The target is mitomycin resistance protein McrB from Streptomyces lavendulae.

Target sequence: MTSSDGSDLTTLVNVGRSVARYFERIGITEIAQLRDRDPVELYERMSAAFGQRLDPCLLDTVMSAVDQAEGLPARPWWHYTPERKRLLAGEGHDRAGGTAGEGTA

Starting antibody Fv, numbered sequentially along each chain: VH: QVQLVQSGAEVKKPGASVKVSCKASGYTSILRAMHWVRQAPGQGLEWMGRIAAPERYKKYAPRLQDRVTMTRDTSTSTVYMELSSLRSEDTAVYYCARASYLNEDSIEYWGQGTTVTVSS VL: DVVMTQSPLSLPVTLGQPASISCKSSQSLLDTNGTNYLNWFQQRPGQSPRRLIYEASNRASGVPDRFSGSGSGTDFTLKISRVEAEDVGVYYCMQYYSTPNTFGQGTRLEIK

This is the structural model for those sequences.
């Protein structure tokens, strides 16, 4: 696989090696692949790939990554936390109800 | 089971706007992307766009992007589609449709449709 | 935009006989994981569309096994092994490989 310097996911704010590996697990290795993506869907794909619900704070980071790929300003991942908590608290809550690593949302 | 229930039929004059609602019910459906697709009388299907659970993540068909607005209210499990500057060519049945699990671009379930008639 | 072309556009079929509908895309719908991003839908008269097939070949829940999808890349086929009266309607393919999603023109299946 060939990548360019400008395509490396770890150039995104909030995306270190461990977050990059979650993206890689679902086949995302380049920033361009984040454009037009639903970050909730990406988080669900990551959780499905690992067979368990992942840390909800990962969704904050995924939102940040998608926004940066769309050209929006970089923000610390915790700026997304209120929105993520509202999304996960809505109707049709976490089906597993306190899956591994999360407990509650 | 998942149900998508749309608002009722609308009759509009050219130049007006219409806003169609789509309410999802079912325990597991609120966080999926929602598509809008329309069908003019006797014609095929035209994709209008999709909106994610976080509403700022959306994509419109290029033909319509300057006239269509999609919004979402997750507290009521409702998605809205507004089409402005209506023309007679916008007369159609408008469908909301929910994305499938793990693929926001796919379509799994369809609403019952909302007839919008644009006439002078 | 990916152009989806269906044939035939009109398909009269005798009850109990097989039917086959072709859908061709202007570019490949196959990703590097071997998945083809194609849906098939059925729209019965006066009803909203219903999903029959996803990923080109997987039958949706509740769809009778007389429906099958096949093909890859740019050429796809929906088959009905034995047409029944309830199969009357218009059939659409849709690509979901790239935005905007695009549909074929539809194939009207009728009992002759």
């Amino acid at each position: 696989m060939t990548s360019s310097d400008g395509s490396d996911l770890t150039t995104l704010v909030n995306v270190g090696r461990s977050v990059a590996r979650y993206f890689e697990r679902i086949g995302i290795t380049e920033i361009a692949q984040l454009r037009d993506r639903d970050p909730v869907e990406l988080y669900e794909r990551m959780s499905a790939a690992f067979g368990q619900r992942l840390d909800p704070c990962l969704l904050d980071t995924v939102m940040s990554a998608v926004d940066q790929a769309e050209g929006l300003p970089a923000r610390p991942w915790w700026h997304y936390t209120p929105e993520r908590k509202r999304l996960l608290a809505g109707e049709g809550h976490d089906r597993a109800g306190g899956t591994a690593g999360e407990g509650t949302a | 089971q998942v149900q998508l229930v749309q608002s009722g039929a609308e009759v509009k004059k050219p130049g007006a706007s219409v806003k169609v609602s789509c309410k999802a019910s079912g325990y597991t459906s609120i966080l999926r992307a929602m598509h809008w697709v329309r069908q003019a009388p006797g014609q095929g299907l035209e994709w209008m766009g999709r909106i994610a659970a976080p509403e700022r993540y959306k994509k419109y068909a290029p033909r319509l992007q300057d006239r269509v607005t999609m919004t979402r209210d997750t507290s009521t499990s409702t998605v809205y589609m507004e089409l402005s500057s209506l023309r007679s060519e916008d007369t159609a049945v408008y469908y909301c449709a929910r994305a499938s699990y793990l693929n926001e671009d796919s379509i799994e379930y369809w609403g019952q449709g909302t007839t919008v008639t644009v006439s002078s | 935009d990916v152009v989806m072309t269906q044939s035939p556009l009109s398909l009269p079929v005798t009850l109990g006989q097989p039917a086959s509908i072709s859908c061709k895309s202007s570019q490949s719908l196959l990703d590097t994981n071997g998945t083809n991003y194609l849906n098939w839908f059925q729209q019965r008269p006066g009803q909203s569309p219903r999903r029959l097939i996803y990923e080109a070949s997987n039958r949706a829940s509740g769809v009778p096994d007389r429906f099958s999808g096949s093909g890859s890349g740019t050429d796809f086929t929906l088959k009905i092994s034995r047409v029944e009266a309830e199969d009357v309607g218009v059939y659409y393919c849709m690509q979901y490989y790239s935005t905007p999603n695009t549909f074929g023109q539809g194939t009207r299946l009728e009992i002759k």

All structures and outcomes described here come from computation, not from measurement.

The first mutant is heavy-chain Thr28→Gly/Ile30→Val/Pro54→Ile. Thr28 has no steady contact, Ile30 grazes target Gly90, and Pro54 rests on target Val40 and Leu87. Predicted binding is stronger than that of the starting design, so all three changes are kept. Val30 packs against target Gly90 and Glu91, while Ile54 adds target Met63 and Glu83. Fuller coverage of a largely hydrophobic patch may help, though no change is tested alone.

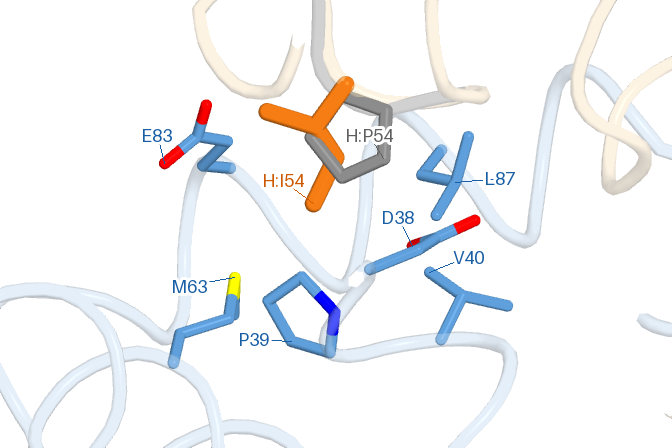
Heavy-chain Pro54→Ile, with the old side chain gray, the new one orange, and target residues including Val40, Met63 and Leu87 blue. Only one of the repeated predictions is pictured each time, with dashes for its possible hydrogen bonds; the text follows the consensus of the predictions, so the two can differ.

Next, heavy-chain Ala52→Gly/Leu102→Gly comes with light-chain Asn33→Leu. Ala52 sits against target Asp38, Leu102 covers target Glu44, Arg45 and Ala48, and Asn33 has no steady partner. This mutant is predicted to bind more weakly than the best design so far. The binder shifts, Gly102 makes backbone hydrogen bonds to target Glu41 and Arg45, and Leu33 reaches target Ile26 and Gly27. These gains apparently fail to repay the packing that the glycines give up.

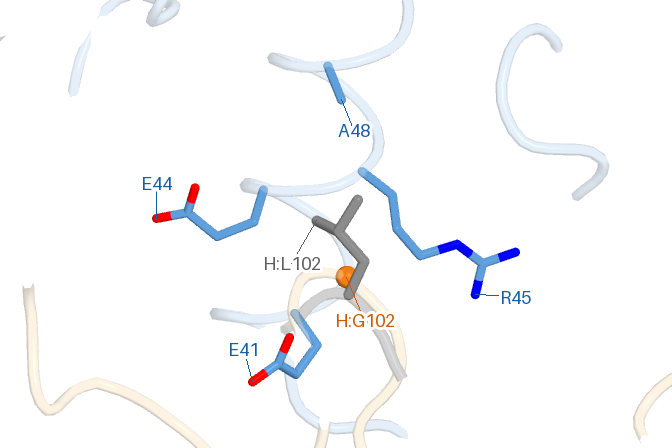
Heavy-chain Leu102→Gly beside target Glu41, Glu44, Arg45 and Ala48.

Heavy-chain Val30→Arg/Ile54→Tyr/Arg56→Asn/Tyr57→Val replaces two of the new packing residues and two original ones. Arg56 forms salt bridges with target Asp67 and Glu83, while Tyr57 lies against target Pro39, Val66 and Asp67, hydrogen-bonding to the last. Binding is expected to fall sharply. No reliable bound structure emerges, so the loss of these anchors is only a plausible explanation.

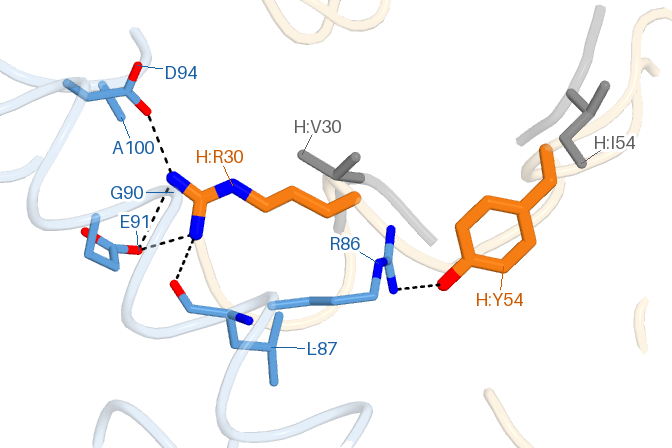
Heavy-chain Val30→Arg/Ile54→Tyr near target Leu87, Gly90 and Glu91, with the old binder overlaid on the new pose.

Heavy-chain Arg56→Lys/Tyr57→Leu changes only the pair that holds target Asp67. With the best design so far as the baseline, predicted affinity drops greatly. Again the binder cannot be placed with confidence. Keeping a positive charge and a hydrophobic side chain seems insufficient, so arginine's forked guanidinium group, tyrosine's phenol ring, or both probably matter.

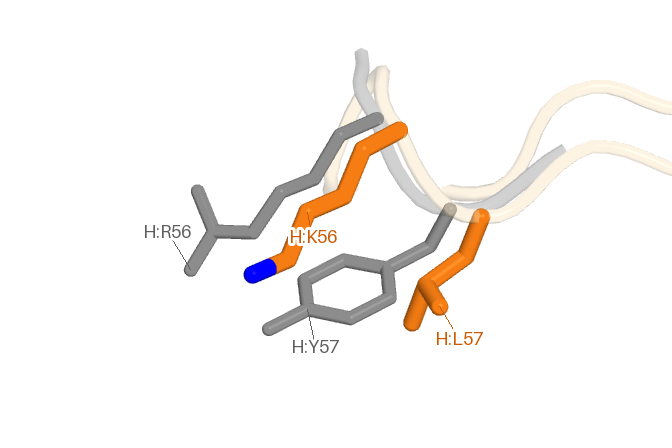
Heavy-chain Arg56→Lys/Tyr57→Leu, with the old binder overlaid on the new pose and no target residue near enough to draw.

Heavy-chain Arg56→His/Glu104→Trp alters the same arginine along with Glu104, which contacts target Arg37, Asp38 and Glu41 and forms a salt bridge with that Arg37. The pair seems to disfavor complex formation in the model. Trp104 spreads over the same target residues and Asp36, but His56 only brushes target Asp67 and Glu83. Shorter and mostly uncharged, histidine probably cannot replace arginine's salt bridges.

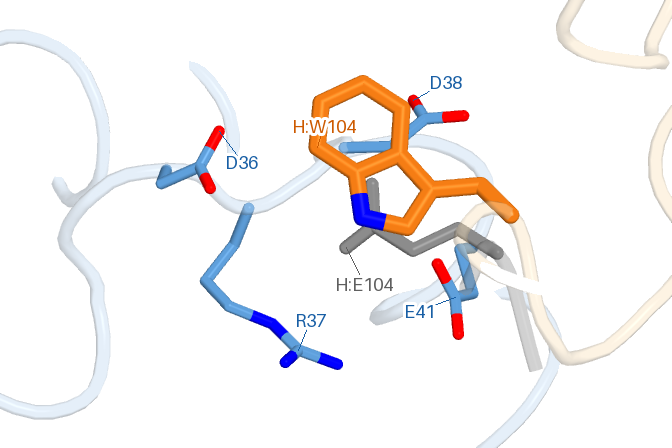
Heavy-chain Glu104→Trp beside target Asp36, Arg37, Asp38 and Glu41.

In heavy-chain Asn103→Ser/Glu104→Ala, the outgoing asparagine scarcely meets target Glu41, and the glutamate lies close to the like charge of target Asp38. Predicted binding is stronger, and this becomes the best design so far. Ser103 remains peripheral, while Ala104 fits against target Asp38 and Glu41, with a backbone hydrogen bond to the latter. Relief of charge repulsion may outweigh the lost salt bridges to target Arg37.

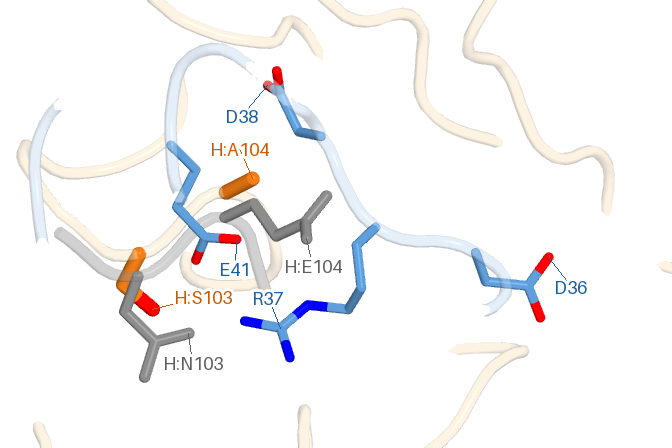
Heavy-chain Asn103→Ser/Glu104→Ala beside target Arg37, Asp38 and Glu41.

Now consider heavy-chain Tyr27→Gln/Ile54→Tyr/Arg56→Asn/Ser103→Asn. Tyr27 touches target Asp94, Ile54 covers the hydrophobic patch, Arg56 holds its salt bridges, and Ser103 grazes target Glu41. The mutant is predicted to bind far more weakly. There is no dependable structure to interpret, although replacing Arg56 once again accompanies a loss.

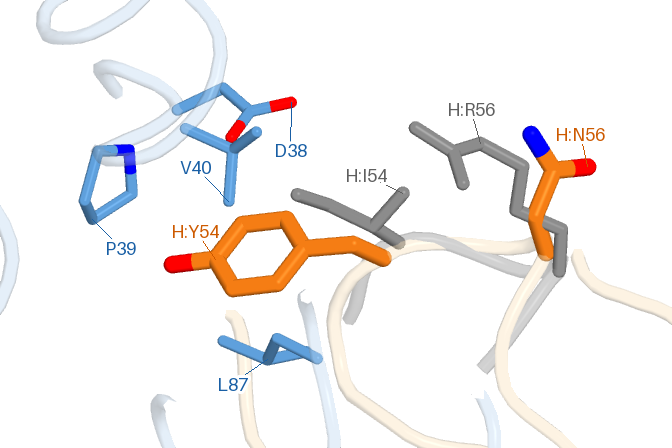
Heavy-chain Ile54→Tyr/Arg56→Asn near target Pro39, Val40 and Leu87, with the old binder overlaid on the new pose.

Heavy-chain Gly28→Thr/Ile54→Pro/Ser103→Asn/Ala104→Glu restores four starting residues. Gly28 and Ser103 make little contact, whereas Ile54 meets target Val40, Met63 and Leu87, and Ala104 meets target Asp38 and Glu41. Binding is expected to decrease greatly. In a shifted pose, Pro54 misses target Met63 and Glu104 sits near both acidic residues. This supports the earlier readings about packing and repulsion without separating them.

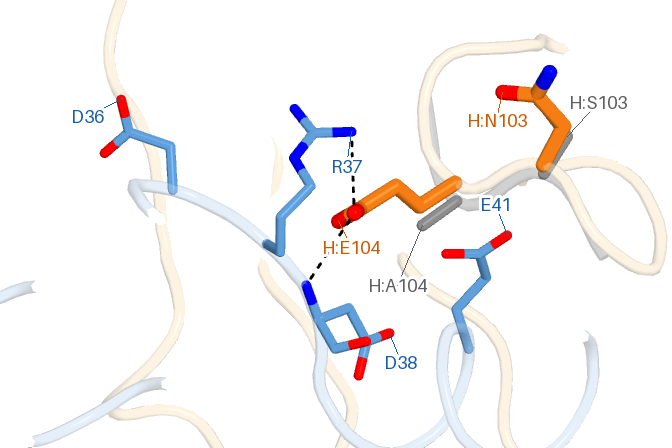
Heavy-chain Ser103→Asn/Ala104→Glu beside target Arg37, Asp38 and Glu41.

Heavy-chain Ala52→Gly/Tyr101→Val is combined with light-chain Tyr97→Leu/Ser98→Glu. Ala52 contacts target Asp38 and Tyr101 contacts target Glu44, while the light-chain pair has no steady partner. The combination lowers predicted affinity. Val101 keeps its contact, but Gly52 nearly loses its own, and heavy-chain Arg32 loses a salt bridge to target Glu44. Either loss could contribute, as could the flexibility that glycine brings.

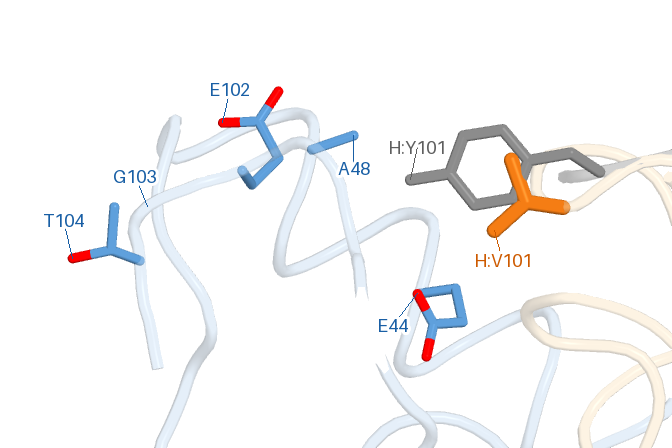
Heavy-chain Tyr101→Val near target Glu44, Ala48 and Glu102.

Heavy-chain Ala52→Asn/Tyr57→Phe/Tyr101→Leu/Ala104→Arg replaces residues touching target Asp38, Asp67, Glu44 and Glu41, respectively. Modelled complex formation is strongly disfavored. The pose moves, and Phe57 keeps the ring packing but lacks the hydroxyl that bonds to target Asp67. Arg104 also approaches the like charge of target Arg37. Both effects are likely costs.

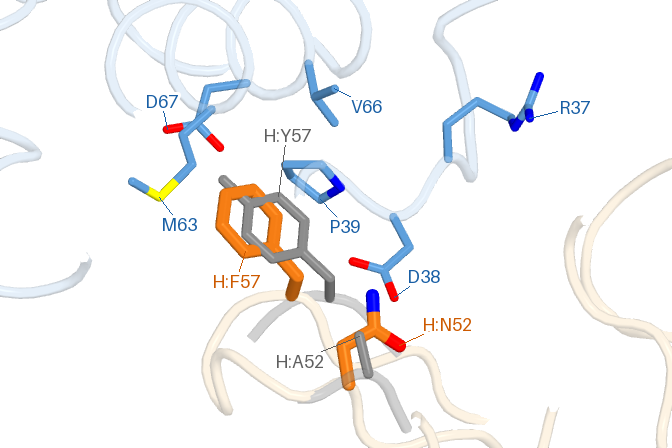
Heavy-chain Ala52→Asn/Tyr57→Phe among target Asp38, Pro39, Met63, Val66 and Asp67.

In heavy-chain Ile54→Pro/Ser100→Ala/Tyr101→Arg/Ala104→Glu, Ile54 starts on the hydrophobic patch, Ser100 just reaches target Glu102, Tyr101 meets target Glu44, and Ala104 meets target Asp38 and Glu41. Predicted binding is far weaker than that of the best design so far. Arg101 gains a salt bridge to target Glu44, but heavy-chain Arg32 loses its own. Proline's reduced packing and glutamate's return beside target Asp38 probably dominate.

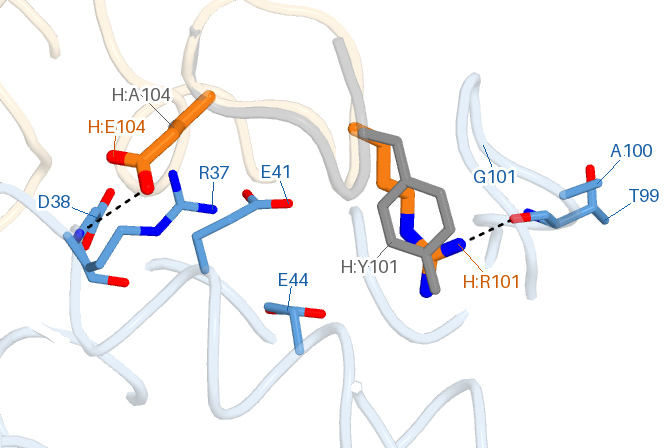
Heavy-chain Tyr101→Arg/Ala104→Glu beside target Arg37, Asp38, Glu41 and Glu44.

Heavy-chain Ser100→Ala/Leu102→Gly comes with light-chain Thr35→Ile. Of the three, only Leu102 makes substantial contact, with target Glu44, Arg45 and Ala48. This mutant is predicted to bind about as strongly as the best design so far, and it is not kept. Gly102 forms a backbone hydrogen bond to target Glu44, which may compensate for the missing side chain.

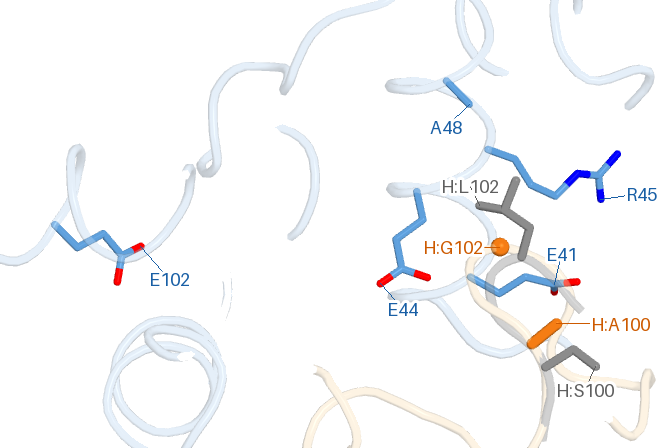
Heavy-chain Ser100→Ala/Leu102→Gly near target Glu44, Arg45, Ala48 and Glu102.

Heavy-chain Tyr101→Pro/Leu102→Gly, with light-chain Thr32→Val, replaces two side chains lying against target Glu44 and a threonine with no steady contact. Binding is expected to stay about level, so the best design so far stands. Pro101 only skims target Glu44, while Gly102 again bonds to it through the backbone. Neither large side chain appears essential.

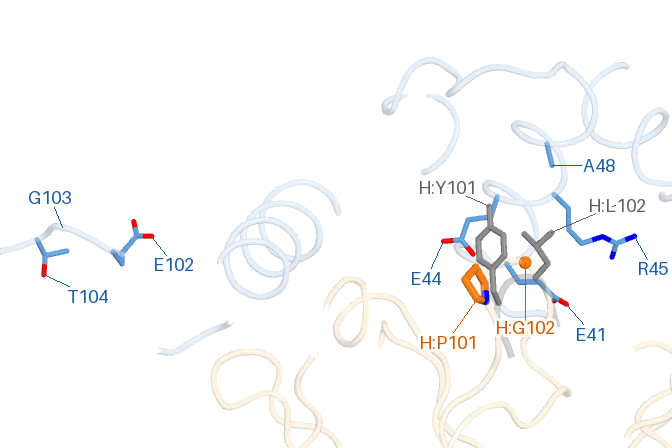
Heavy-chain Tyr101→Pro/Leu102→Gly beside target Glu44, Arg45 and Ala48.

With heavy-chain Val30→Ser/Tyr101→Thr/Leu102→Ala, the same two neighbors of target Glu44 change along with Val30, which rests on target Glu91. Predicted affinity falls. Ser30 hydrogen-bonds to target Asp94 and Thr101 retains its contact, but Ala102 merely brushes target Arg45. The cost may lie elsewhere, since heavy-chain Arg32 loses its salt bridge and heavy-chain Ala104 its backbone bond to target Glu41.

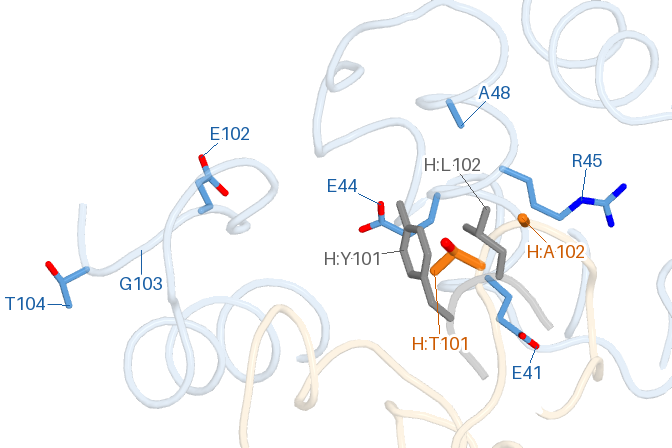
Heavy-chain Tyr101→Thr/Leu102→Ala beside target Glu41, Glu44 and Arg45.

Heavy-chain Leu31→His/Ala52→His/Ile54→Phe/Ser100→Asn comes next. Leu31 and Ile54 share target Val40 and Leu87, Ala52 touches target Asp38, and Ser100 grazes target Glu102. These changes seem to disfavor the modelled complex heavily. Phe54 reaches further, to target Leu59, Glu83 and Arg84, yet His31 leaves target Val40 and heavy-chain Tyr57 leaves target Met63. The added rings may disturb the fit of their neighbors.

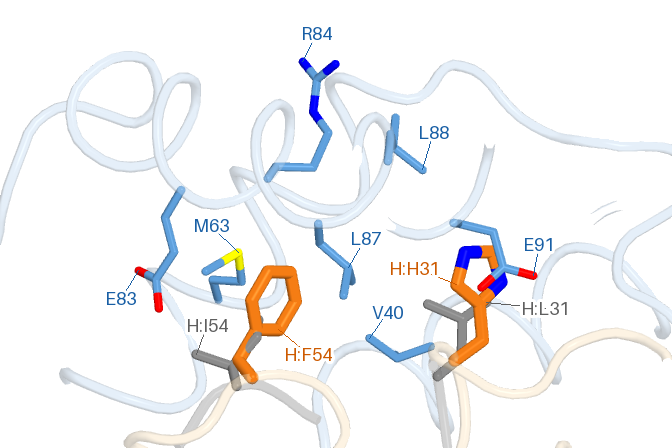
Heavy-chain Leu31→His/Ile54→Phe among target Val40, Met63, Arg84 and Leu87.

Heavy-chain Ala52→Gly/Leu102→Gly with light-chain Asn33→Leu now returns on the updated background. As before, Ala52 meets target Asp38, Leu102 meets the target helix around Arg45, and Asn33 is free. Predicted binding is weaker. Leu33 finds target Ile26 and Gly27, but the pose shifts and both glycines make only faint contact. Because Gly102 is tolerated in other mutants, suspicion falls on Gly52.

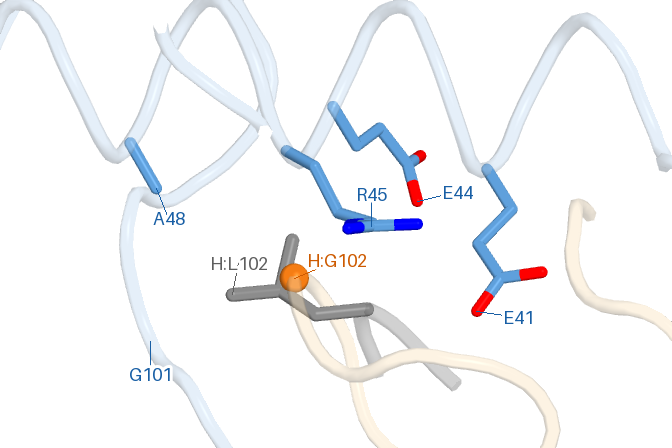
Heavy-chain Leu102→Gly near target Glu44, Arg45 and Gly101.

Another mutant joins heavy-chain Met34→Ile/Tyr101→Pro/Leu102→Gly to light-chain Asn33→Leu. Tyr101 and Leu102 lie against target Glu44, while Met34 and Asn33 lack steady contacts. It is predicted to bind slightly more strongly, and all four changes are carried forward. Gly102 bonds to target Glu44 through its backbone, and Leu33 packs against target Ile26 and Gly27. Since the proline and glycine appeared earlier in a neutral mutant, the leucine's hydrophobic contact may supply the small gain, though an indirect effect of Ile34 is possible.

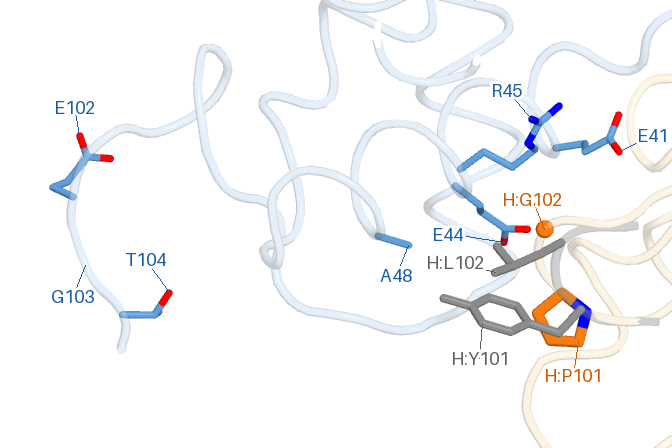
Heavy-chain Tyr101→Pro/Leu102→Gly near target Glu41, Glu44, Arg45 and Ala48.

Heavy-chain Gly102→Leu/Ala104→Ser changes the residues whose backbones bond to target Glu44 and Glu41. Binding is expected to remain about level, and the changes are not adopted. Leu102 trades the hydrogen bond for its former packing, while Ser104 keeps alanine's contacts and adds a hydrogen bond to target Asp38. Position 104 seems to accept a small polar group.

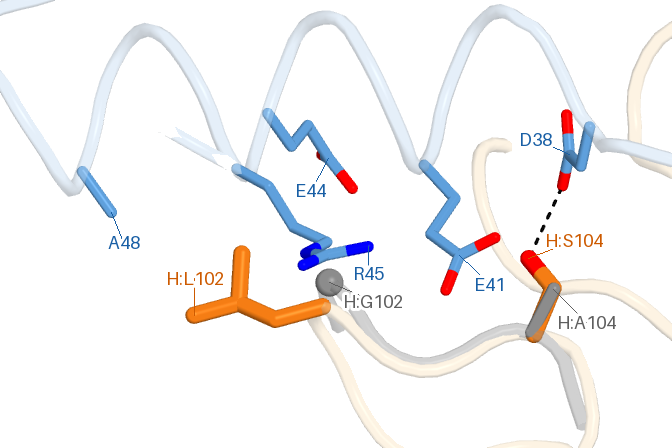
Heavy-chain Gly102→Leu/Ala104→Ser beside target Asp38, Glu41, Glu44 and Arg45.

Heavy-chain Val30→Thr/Ala104→Asp is paired with light-chain Leu33→Gln/Tyr37→Arg. Val30 touches target Gly90, Ala104 meets target Asp38 and Glu41, Leu33 covers target Ile26 and Gly27, and Tyr37 grazes target Arg45. Against the best design so far, predicted affinity is lower. Thr30 and Gln33 gain hydrogen bonds, and Asp104 forms salt bridges with target Arg37 and Arg45. However, Asp104 gives up alanine's contacts, and light-chain Arg37 brings positive charge close to target Arg45, which together may outweigh the gains.

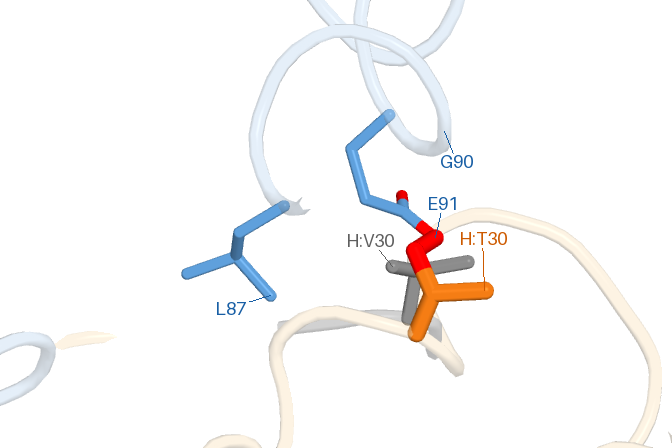
Heavy-chain Val30→Thr beside target Leu87, Gly90 and Glu91.

The best design overall carries heavy-chain Thr28→Gly/Ile30→Val/Met34→Ile/Pro54→Ile/Tyr101→Pro/Leu102→Gly/Asn103→Ser/Glu104→Ala and light-chain Asn33→Leu. Its interface is modelled with confidence, and its predicted binding is far stronger than that of the starting design.

Final sequence: VH: QVQLVQSGAEVKKPGASVKVSCKASGYGSVLRAIHWVRQAPGQGLEWMGRIAAIERYKKYAPRLQDRVTMTRDTSTSTVYMELSSLRSEDTAVYYCARASPGSADSIEYWGQGTTVTVSS VL: DVVMTQSPLSLPVTLGQPASISCKSSQSLLDTLGTNYLNWFQQRPGQSPRRLIYEASNRASGVPDRFSGSGSGTDFTLKISRVEAEDVGVYYCMQYYSTPNTFGQGTRLEIK

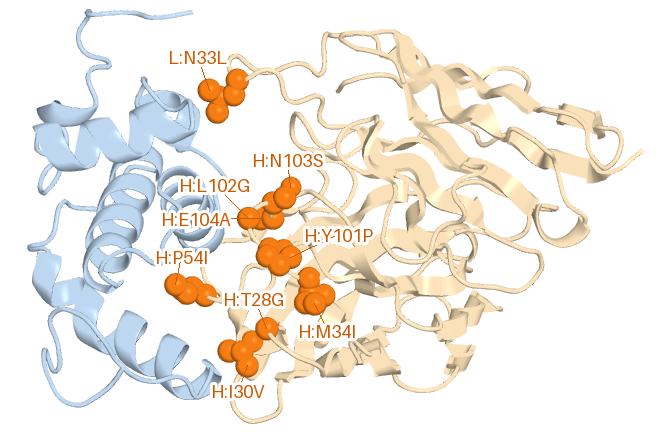
The whole final complex, with the target pale blue, the binder pale orange, and side chains that differ from the start as orange spheres.

Against this target, the predictions favor an interface built around heavy-chain Arg56 and Tyr57. The arginine pairs with target Asp67 and Glu83, and the tyrosine supplies both ring packing and a hydrogen bond to target Asp67. Every mutant replacing either fares worse, although neither is changed alone. Heavy-chain Arg32 and Lys59 add positive charge opposite target Glu44 and Asp36. Medium-sized aliphatic side chains suit the packing sites: heavy-chain Ile54 on target Met63 and Leu87, heavy-chain Val30 and Leu31 along target Leu87 to Glu91, and, more tentatively, light-chain Leu33 on target Ile26.

Near target Asp38 and Glu41, the predictions favor small, uncharged residues, with alanine at heavy-chain position 52 and alanine or serine at 104. Heavy-chain positions 101 and 102 are more permissive, working through either side-chain packing or a backbone hydrogen bond. Judging from combined changes, the heavy chain should avoid glycine or bulk at 52, proline or aromatic rings at 54, and charge or bulk at 104, where acidic and basic target residues lie so close together that a new salt bridge can come with a new repulsion.